Maturing a nanobody in silico against the N-acetyltransferase YhdJ

The target is YhdJ, an N-acetyltransferase from Bacillota, and the sequence used here may be one domain of it. The site poses a mixed chemical problem. One part is acidic and polar, and calls for positive charge and hydrogen bonds. Close by is a nonpolar patch that calls for greasy side chains. A binder has to serve both without placing the wrong chemistry on either.

The target sequence: MKIKELITEKEWRSAYKVMHQLRTHLDETSYLDLVKEAVEIDRYHLVALYEGSKIVAVVGFKAMTTLYYGRFVWVCDLVTAEESRSKGYGEQLLTFVHQWAEDHHFSSVALSSGLQRQDAHRFYEDKMAYSKVSYVFKKAL

The binder is a nanobody of 114 residues, numbered sequentially along the chain rather than by an antibody scheme. The starting sequence: QVQLVESGGGLVQAEGSLRLSCLVSGDVSSAAVLGWYRQAPGKQREFVARIWNFVPPKYADSVRGRFTISKDNSKKTLYLQMGSLQPEDTAVYYCRLHSGRSYWGQGTQVTVSS

Here is the predicted structure of the unmutated complex.
Amino acid sequence: MKIKELITEKEWRSAYKVMHQLRTHLDETSYLDLVKEAVEIDRYHLVALYEGSKIVAVVGFKAMTTLYYGRFVWVCDLVTAEESRSKGYGEQLLTFVHQWAEDHHFSSVALSSGLQRQDAHRFYEDKMAYSKVSYVFKKAL
Amino acid sequence: QVQLVESGGGLVQAEGSLRLSCLVSGDVSSAAVLGWYRQAPGKQREFVARIWNFVPPKYADSVRGRFTISKDNSKKTLYLQMGSLQPEDTAVYYCRLHSGRSYWGQGTQVTVSS
Repeated sequence: MKIKELITEKEWRSAYKVMHQLRTHLDETSYLDLVKEAVEIDRYHLVALYEGSKIVAVVGFKAMTTLYYGRFVWVCDLVTAEESRSKGYGEQLLTFVHQWAEDHHFSSVALSSGLQRQDAHRFYEDKMAYSKVSYVFKKAL
Repeated sequence: QVQLVESGGGLVQAEGSLRLSCLVSGDVSSAAVLGWYRQAPGKQREFVARIWNFVPPKYADSVRGRFTISKDNSKKTLYLQMGSLQPEDTAVYYCRLHSGRSYWGQGTQVTVSS
């Protein structure tokens, strides 16, 4: 098992199949364009968990600053390959993000999860010690 | 419940060596990160070294090349081999384990005399 940050377009492309499980609306070209933009402009990091040469989980996170939370890390994407679920890979990658945040002197990590994802909510609260603190309101324009 | 017990601290001469141990008990996640921190009198606790199954060990710059972190999974024990010790290494050394929750030992005193 190995954890590696993906920093080249070839590496980003190798993670597409796993990321697409969660981000089903993105084709490969759109995915690569958004990852490149996020990395270049928005302090985004894409990190993969490998079993041998195979990516079994991915996490995307970014450093953020807001007046409400100060300097913190936002977890944007956390996906375990369907055939590899229930092996603790989500915990491993999220632990990596927590450690990354500590190393870079951020004081907290935050995320949102879709209202329907009850298993994910239990994972964050019971396993990973997150607290629910707010709602996300979205308006299409 | 996870418990951590450090041992192996003591008084040692400058340029000497010491090996710290941390016995880990309880139900430990395979995702857990194990590490050593230290706190000198009047200073904040600082990172020393950590080990994790999925990435190479990491060391604070002040100890790189002198200290080595390792673990023995069969004995559930984390180690810190400290070499070329200097008076500035004097501190209470703490073992830490975390993945979601964070667990700390009570610490072991290391004193380096000149």

On the target, the acidic part includes Glu91, Glu102 and Asp103, with Gln92 and Gln99 nearby. The nonpolar part includes Met1, Ile3, Leu49 and Phe96. In the starting model, the binder's Arg50 and Lys58 (CDR2) paired with Asp103, and its Arg96 (CDR3) paired with Glu102. The binder's Trp52 and Phe54 (CDR2) covered the nonpolar part. Its Ser29 (CDR1), His98 and Ser99 (both CDR3) added hydrogen bonds.

Everything said here about structure and binding comes from computer prediction, and nothing was measured. Each trial made one replacement in the running best, the design that ranked highest so far, and was compared with it.

Trial 1 changed serine 99 to tyrosine. In CDR3, Ser99 hydrogen-bonded to the target's Glu91, and its backbone hydrogen-bonded to the target's Thr95. The variant was predicted to be worse than the starting design, which stayed the running best. The new side chain could not be placed with confidence. Tyrosine is much larger than serine, so it may not have fitted where serine did.

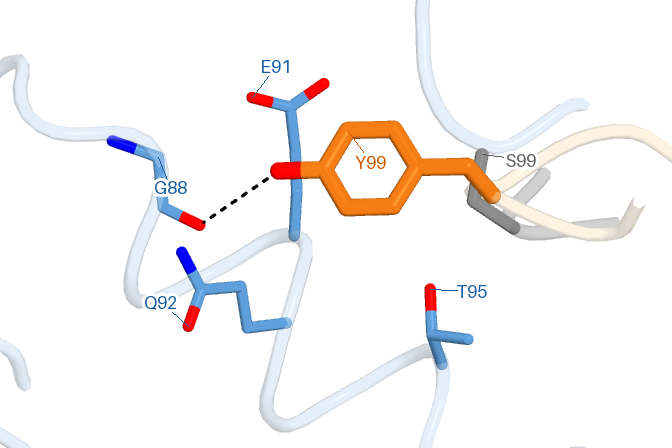
Serine 99 to tyrosine in the binder, old side chain gray and new one orange, with the target's Gly88, Glu91, Gln92 and Thr95 in blue. These views use one predicted model apiece and draw its polar contacts as dashes; the text goes by what most predictions agree on, which may be fewer bonds.

Trial 2 changed arginine 50 to lysine. Arg50, in CDR2, lay against the target's Gln99 and formed a salt bridge with Asp103. This replacement ranked higher in the predictions and became the running best. Lys50 kept the salt bridge and gained a hydrogen bond to Gln99. Elsewhere, binder Val33 gained contact with Gln99, while Trp52 lost Ile3 and His98 lost its packing on Gln99. Keeping the positive charge probably mattered, but the mixed contact changes do not show why lysine outdid arginine.

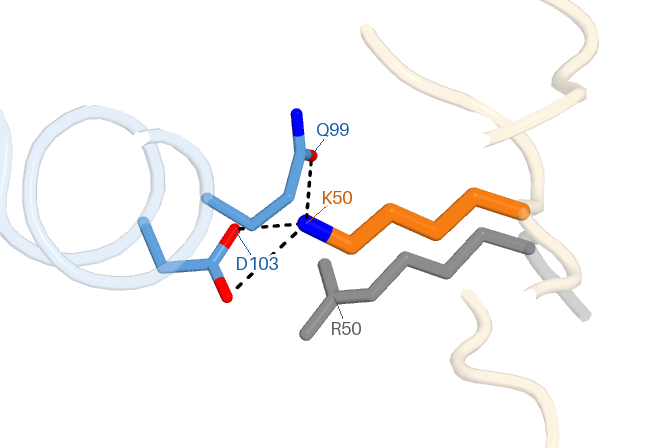
Arginine 50 to lysine in the binder, beside the target's Gln99 and Asp103.

Trial 3 changed lysine 58 to threonine. Lys58, also in CDR2, lay along the target's Asp103 and formed a salt bridge with it. The prediction put the variant below the running best, which did not change. Thr58 made no steady contact with the target. Threonine has no charge to offer an aspartate, which likely explains the loss, even though Trp52 and the backbone of Ser99 regained contacts with Ile3 and Thr95.

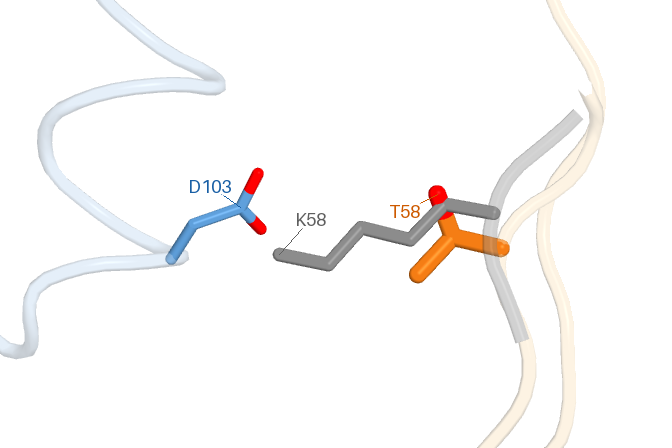
Lysine 58 to threonine in the binder, beside the target's Asp103.

Trial 4 changed glycine 100 to lysine. Gly100, in CDR3, sat at the edge of the target's Lys127, Met128 and Ala129, with only slight contact. The variant ranked far lower, so the running best was kept. The position of the lysine side chain was uncertain in the model. Glycine has no side chain, so the added bulk is a plausible cause.

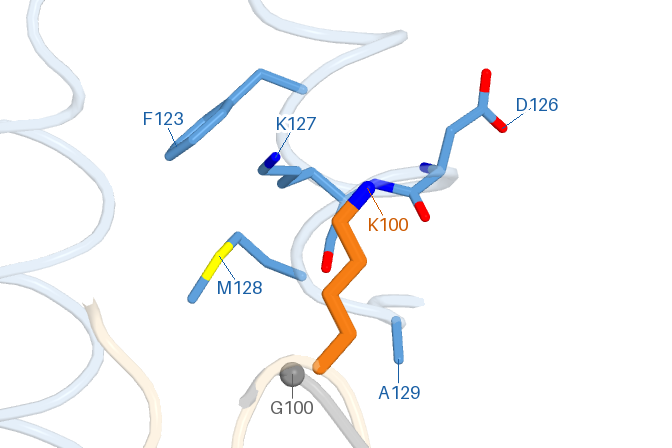
Glycine 100 to lysine in the binder, laid onto the earlier design's pose, near the target's Phe123, Asp126, Lys127, Met128 and Ala129.

Trial 5 changed phenylalanine 54 to arginine. Phe54, in CDR2, was packed among the target's Met1, Lys2, Ile3, Leu49 and Gln92, and its backbone hydrogen-bonded with that of Ile3. The arginine variant was predicted to be worse and was set aside. Arg54 held on to Met1 and Ile3 and hydrogen-bonded to Gln92, but lost its contacts with Lys2 and Leu49 and the backbone hydrogen bond. A charged side chain is probably a poor substitute for a greasy ring here.

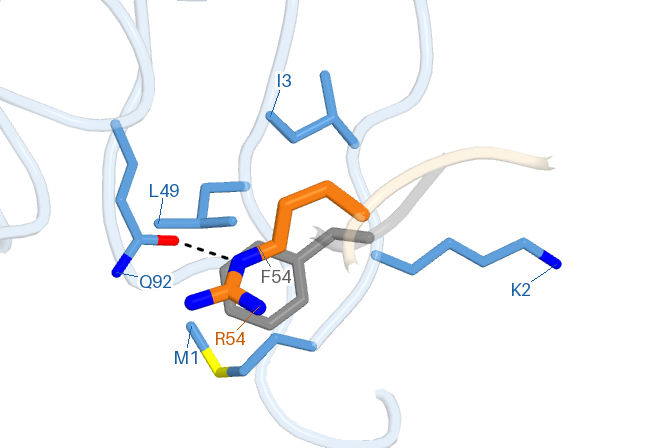
Phenylalanine 54 to arginine in the binder, among the target's Met1, Lys2, Ile3, Leu49 and Gln92.

Trial 6 changed glycine 100 to phenylalanine, at the same lightly touching spot near the target's Lys127, Met128 and Ala129. It ranked far lower than the running best, which stayed in place. Again the model gave no trustworthy position for the new side chain. Lysine and phenylalanine differ in charge and greasiness but are both much larger than glycine, which again suggests that size was the trouble.

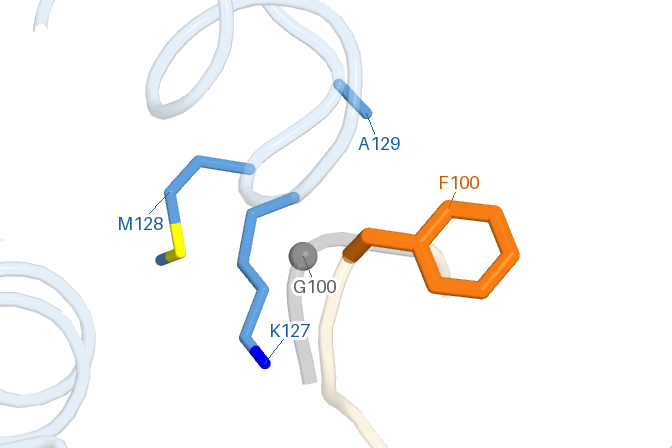
Glycine 100 to phenylalanine in the binder, near the target's Lys127, Met128 and Ala129.

Trial 7 changed tryptophan 52 to methionine. By this stage Trp52, in CDR2, rested on the target's Phe96 alone. The predictions placed this variant far higher, and it became the running best. Met52 touched both Thr95 and Phe96, and the binder's Val55 gained contact with Ile3. Methionine is nonpolar like tryptophan but smaller, and may have fitted this surface more easily.

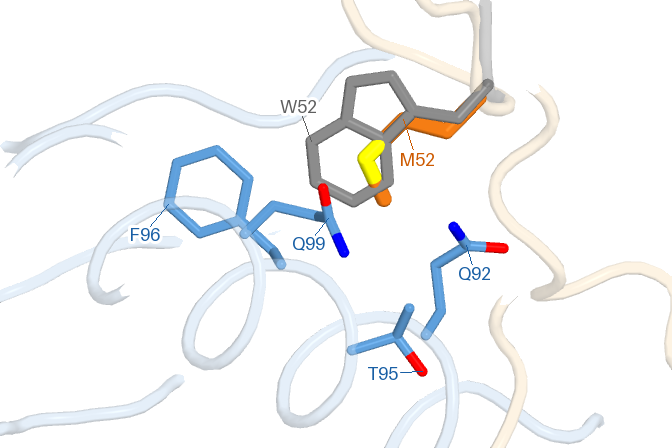
Tryptophan 52 to methionine in the binder, near the target's Gln92, Thr95, Phe96 and Gln99.

Trial 8 changed phenylalanine 54 to tyrosine. Phe54 still held its place among the target's Met1, Lys2, Ile3, Leu49 and Gln92, with the backbone hydrogen bond to Ile3. The variant came out about level in the predictions and was not carried forward. Every listed contact was retained. Tyrosine keeps the aromatic ring, which probably explains why so little changed.

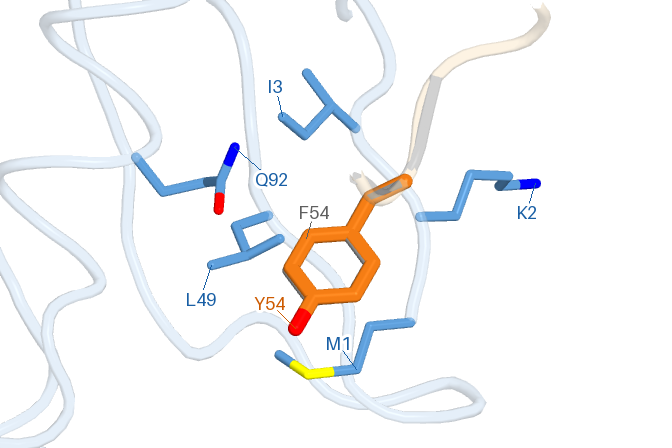
Phenylalanine 54 to tyrosine in the binder, among the target's Met1, Lys2, Ile3, Leu49 and Gln92.

Trial 9 changed histidine 98 to tyrosine. The binder's His98, in CDR3, hydrogen-bonded to a target residue that happens to share its name and number, the target's His98. The variant ranked higher in the predictions and became the running best. Tyr98 kept that hydrogen bond and also packed against the target's Thr95 and His98. The larger aromatic ring likely offered more surface for contact.

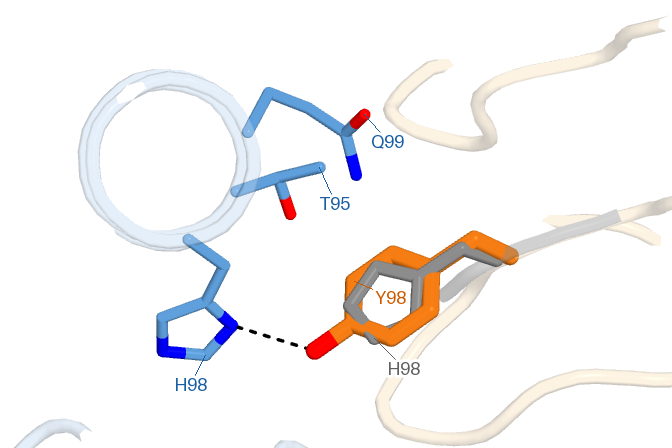
Histidine 98 to tyrosine in the binder, near the target's Thr95, His98 and Gln99.

Trial 10 changed lysine 50 to serine. Lys50, brought in by trial 2, hydrogen-bonded to the target's Gln99 and formed a salt bridge with Asp103. Serine was predicted to be worse here, and the running best stood. Ser50 reached no steady contact with the target. It is short and uncharged, so it could not replace the lysine's pairing with an acid.

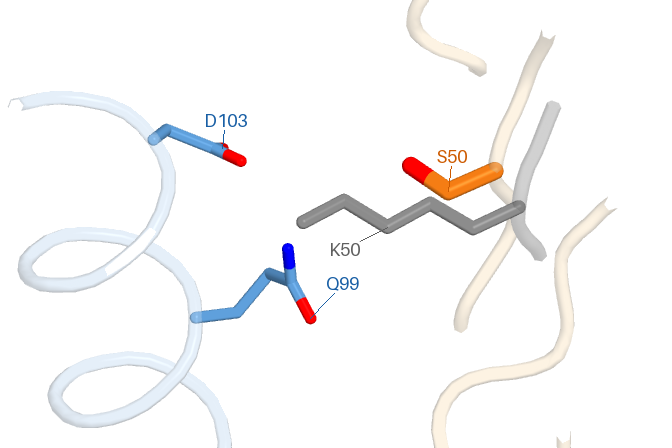
Lysine 50 to serine in the binder, beside the target's Gln99 and Asp103.

Trial 11 changed phenylalanine 54 to aspartate, in the same setting of the target's Met1, Lys2, Ile3, Leu49 and Gln92. The variant ranked far lower and was dropped. Asp54 still touched Met1, Lys2 and Ile3 and kept the backbone hydrogen bond, but lost Leu49 and Gln92; the binder's Met52 picked up Gln92. A small, negatively charged side chain is likely ill suited to a largely nonpolar surface, even with Lys2 close by.

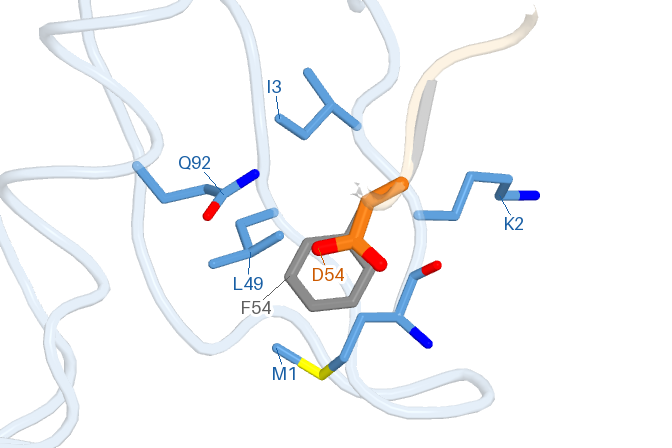
Phenylalanine 54 to aspartate in the binder, among the target's Met1, Lys2, Ile3, Leu49 and Gln92.

Trial 12 changed tyrosine 98 to aspartate. Tyr98, from trial 9, packed on the target's Thr95 and His98 and hydrogen-bonded to that histidine. The predictions ranked the variant far lower, leaving the running best unchanged. Asp98 lost those contacts and sat close to the target's Glu102. Two negative charges repel, which probably added to the cost of losing the ring.

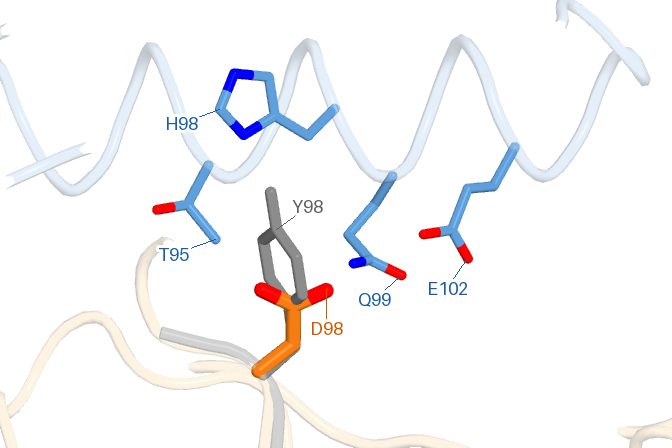
Tyrosine 98 to aspartate in the binder, near the target's Thr95, His98, Gln99 and Glu102.

Trial 13 changed arginine 96 to methionine. Arg96, in CDR3, formed a salt bridge with the target's Glu102. The variant was predicted to be worse, and the arginine was retained. Met96 made no steady contact with the target. Methionine carries no charge, so the glutamate was presumably left without its partner.

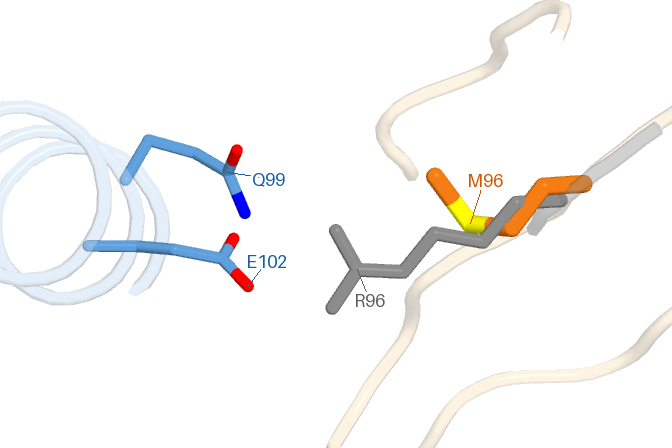
Arginine 96 to methionine in the binder, near the target's Gln99 and Glu102.

Trial 14 changed glycine 100 to aspartate, where glycine had only slight contact with the target's Lys127, Met128 and Ala129. It ranked far lower and was not kept. Asp100 made only faint contact with Lys127 and Ala129. Its negative charge might have been expected to suit Lys127, yet it fared as badly as lysine and phenylalanine had. What the three share is a side chain where glycine has none.

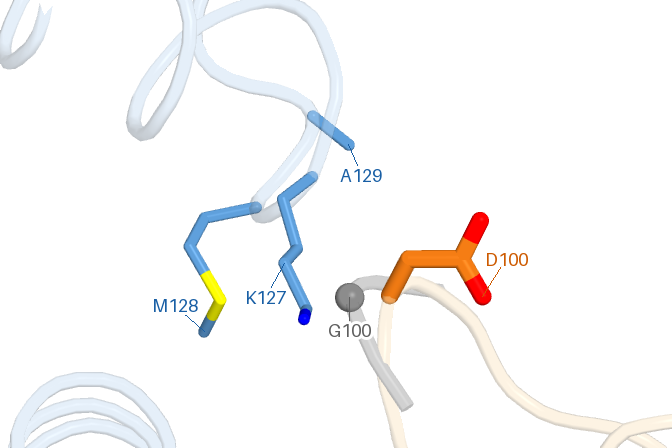
Glycine 100 to aspartate in the binder, near the target's Lys127, Met128 and Ala129.

Trial 15 changed serine 30 to proline. Ser30, in CDR1, came only marginally near the target's Gln92. The variant was predicted to be about equal, so the running best was unchanged. Pro30 had the same marginal contact. A residue with so little contact probably has little influence on binding.

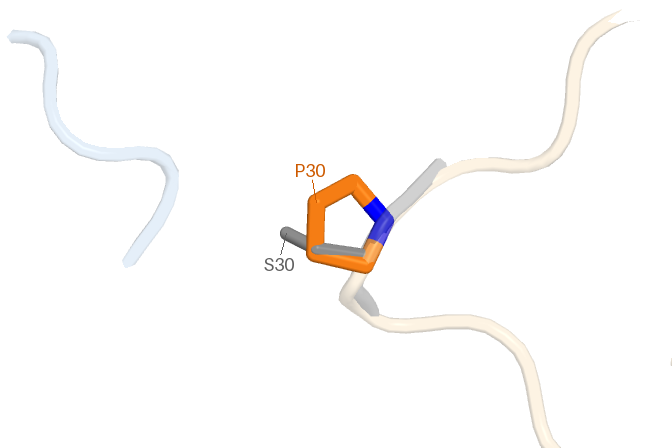
Serine 30 to proline in the binder, with no target residue close enough to be drawn.

Trial 16 changed serine 99 to methionine. In the running best, Ser99 had only slight contact with the target's Glu91, less than in the starting design. The outcome was essentially a tie, and the serine stayed. Met99 made no steady contact with the target. With little contact to lose, a neutral result is unsurprising.

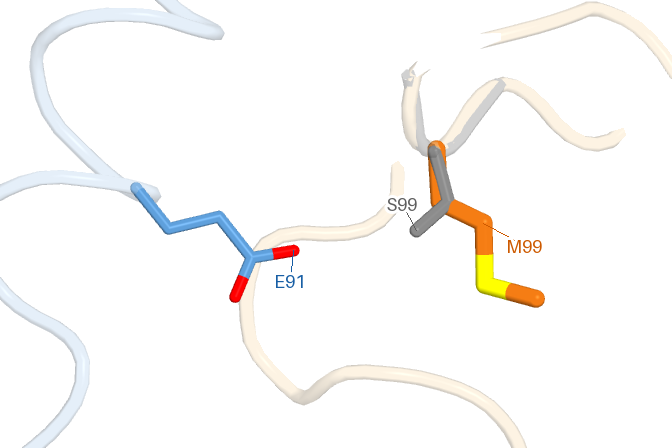
Serine 99 to methionine in the binder, near the target's Glu91.

Trial 17 changed phenylalanine 54 to histidine, again among the target's Met1, Lys2, Ile3, Leu49 and Gln92. The variant ranked lower and was not adopted. His54 kept all the earlier contacts, and its side chain added a hydrogen bond to the backbone of Met1, so the contacts do not explain the result. One possibility is that histidine's smaller, more polar ring suits the nonpolar surroundings less well.

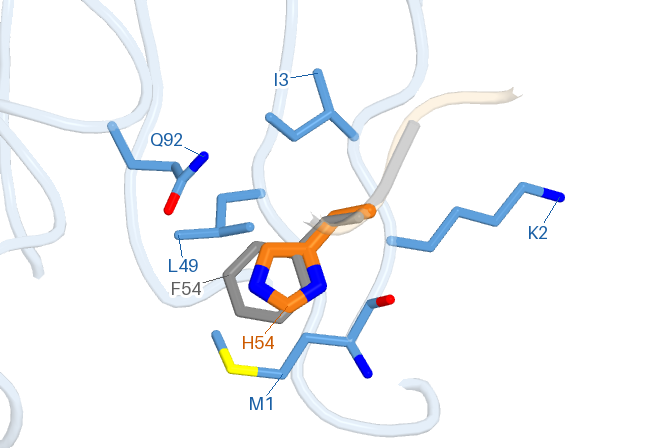
Phenylalanine 54 to histidine in the binder, among the target's Met1, Lys2, Ile3, Leu49 and Gln92.

Trial 18 changed tyrosine 98 to glutamine. Tyr98 packed on the target's Thr95 and His98 and hydrogen-bonded to His98. The variant was predicted to be far worse, and the tyrosine was kept. Gln98 formed hydrogen bonds to Gln99 and Glu102, and Met52 gained contact with Gln99, but the packing on Thr95 and His98 was gone. New hydrogen bonds apparently did not make up for the lost aromatic ring.

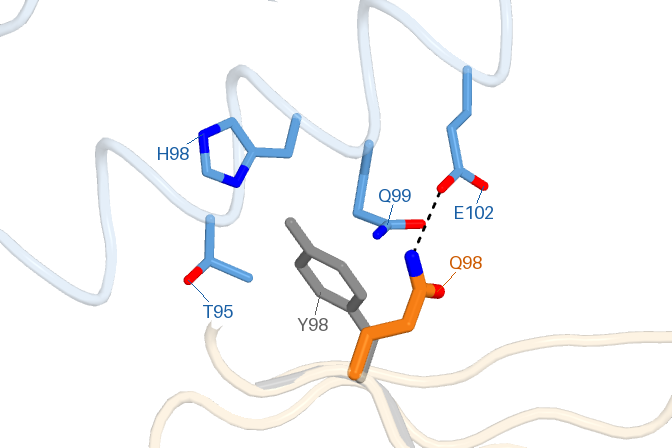
Tyrosine 98 to glutamine in the binder, near the target's Thr95, His98, Gln99 and Glu102.

The overall best was therefore the design that emerged from trial 9. It carries three replacements: arginine 50 to lysine, tryptophan 52 to methionine and histidine 98 to tyrosine. It was predicted to be far better than the starting design, with a confidently modelled interface. The final sequence: QVQLVESGGGLVQAEGSLRLSCLVSGDVSSAAVLGWYRQAPGKQREFVAKIMNFVPPKYADSVRGRFTISKDNSKKTLYLQMGSLQPEDTAVYYCRLYSGRSYWGQGTQVTVSS

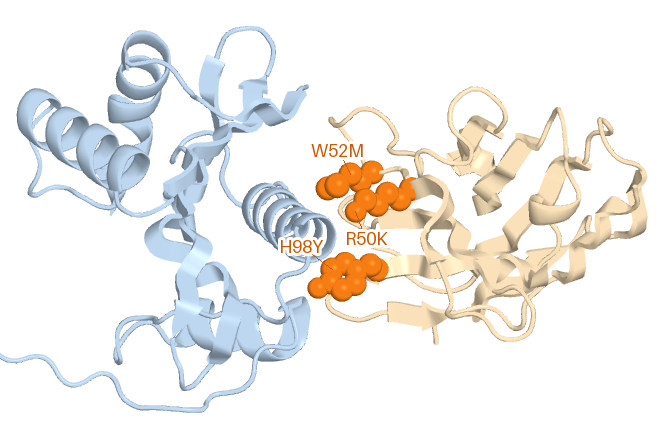
The whole final complex, with the target in pale blue, the binder in pale orange, and the side chains that differ from the start (Lys50, Met52 and Tyr98) as orange spheres.

For this target, the predictions favor a binder that matches each part of the site with its own chemistry. Toward the acidic part, binder positions 50, 58 and 96 want positive charge: lysine at 50 and 58, opposite the target's Asp103, and arginine at 96, opposite Glu102. Each ranked lower when its charge was removed. At position 50 lysine was also preferred to arginine, for reasons the contacts leave open.

Toward the nonpolar part, position 54 wants an aromatic ring of low polarity. Phenylalanine and tyrosine were about equal, histidine and arginine were worse, and aspartate was far worse. Position 52 favors methionine over tryptophan, though no other side chain was tried there. Position 98 favors tyrosine, whose ring packs on the target's Thr95 and His98. Histidine ranked lower there, and glutamine and aspartate far lower.

Position 100 is best left as glycine, since side chains of three different kinds all ranked far lower. Position 30 appears tolerant, at least of proline. Position 99 is less clear: tyrosine was worse in the starting design and methionine neutral in a later one, so the side chain and the background changed together. The main things to avoid are negative charge near Glu102, charged side chains on the nonpolar patch, and added bulk at position 100. A new hydrogen bond is also no guarantee of a gain, because at positions 54 and 98 some replacements formed one and still ranked lower.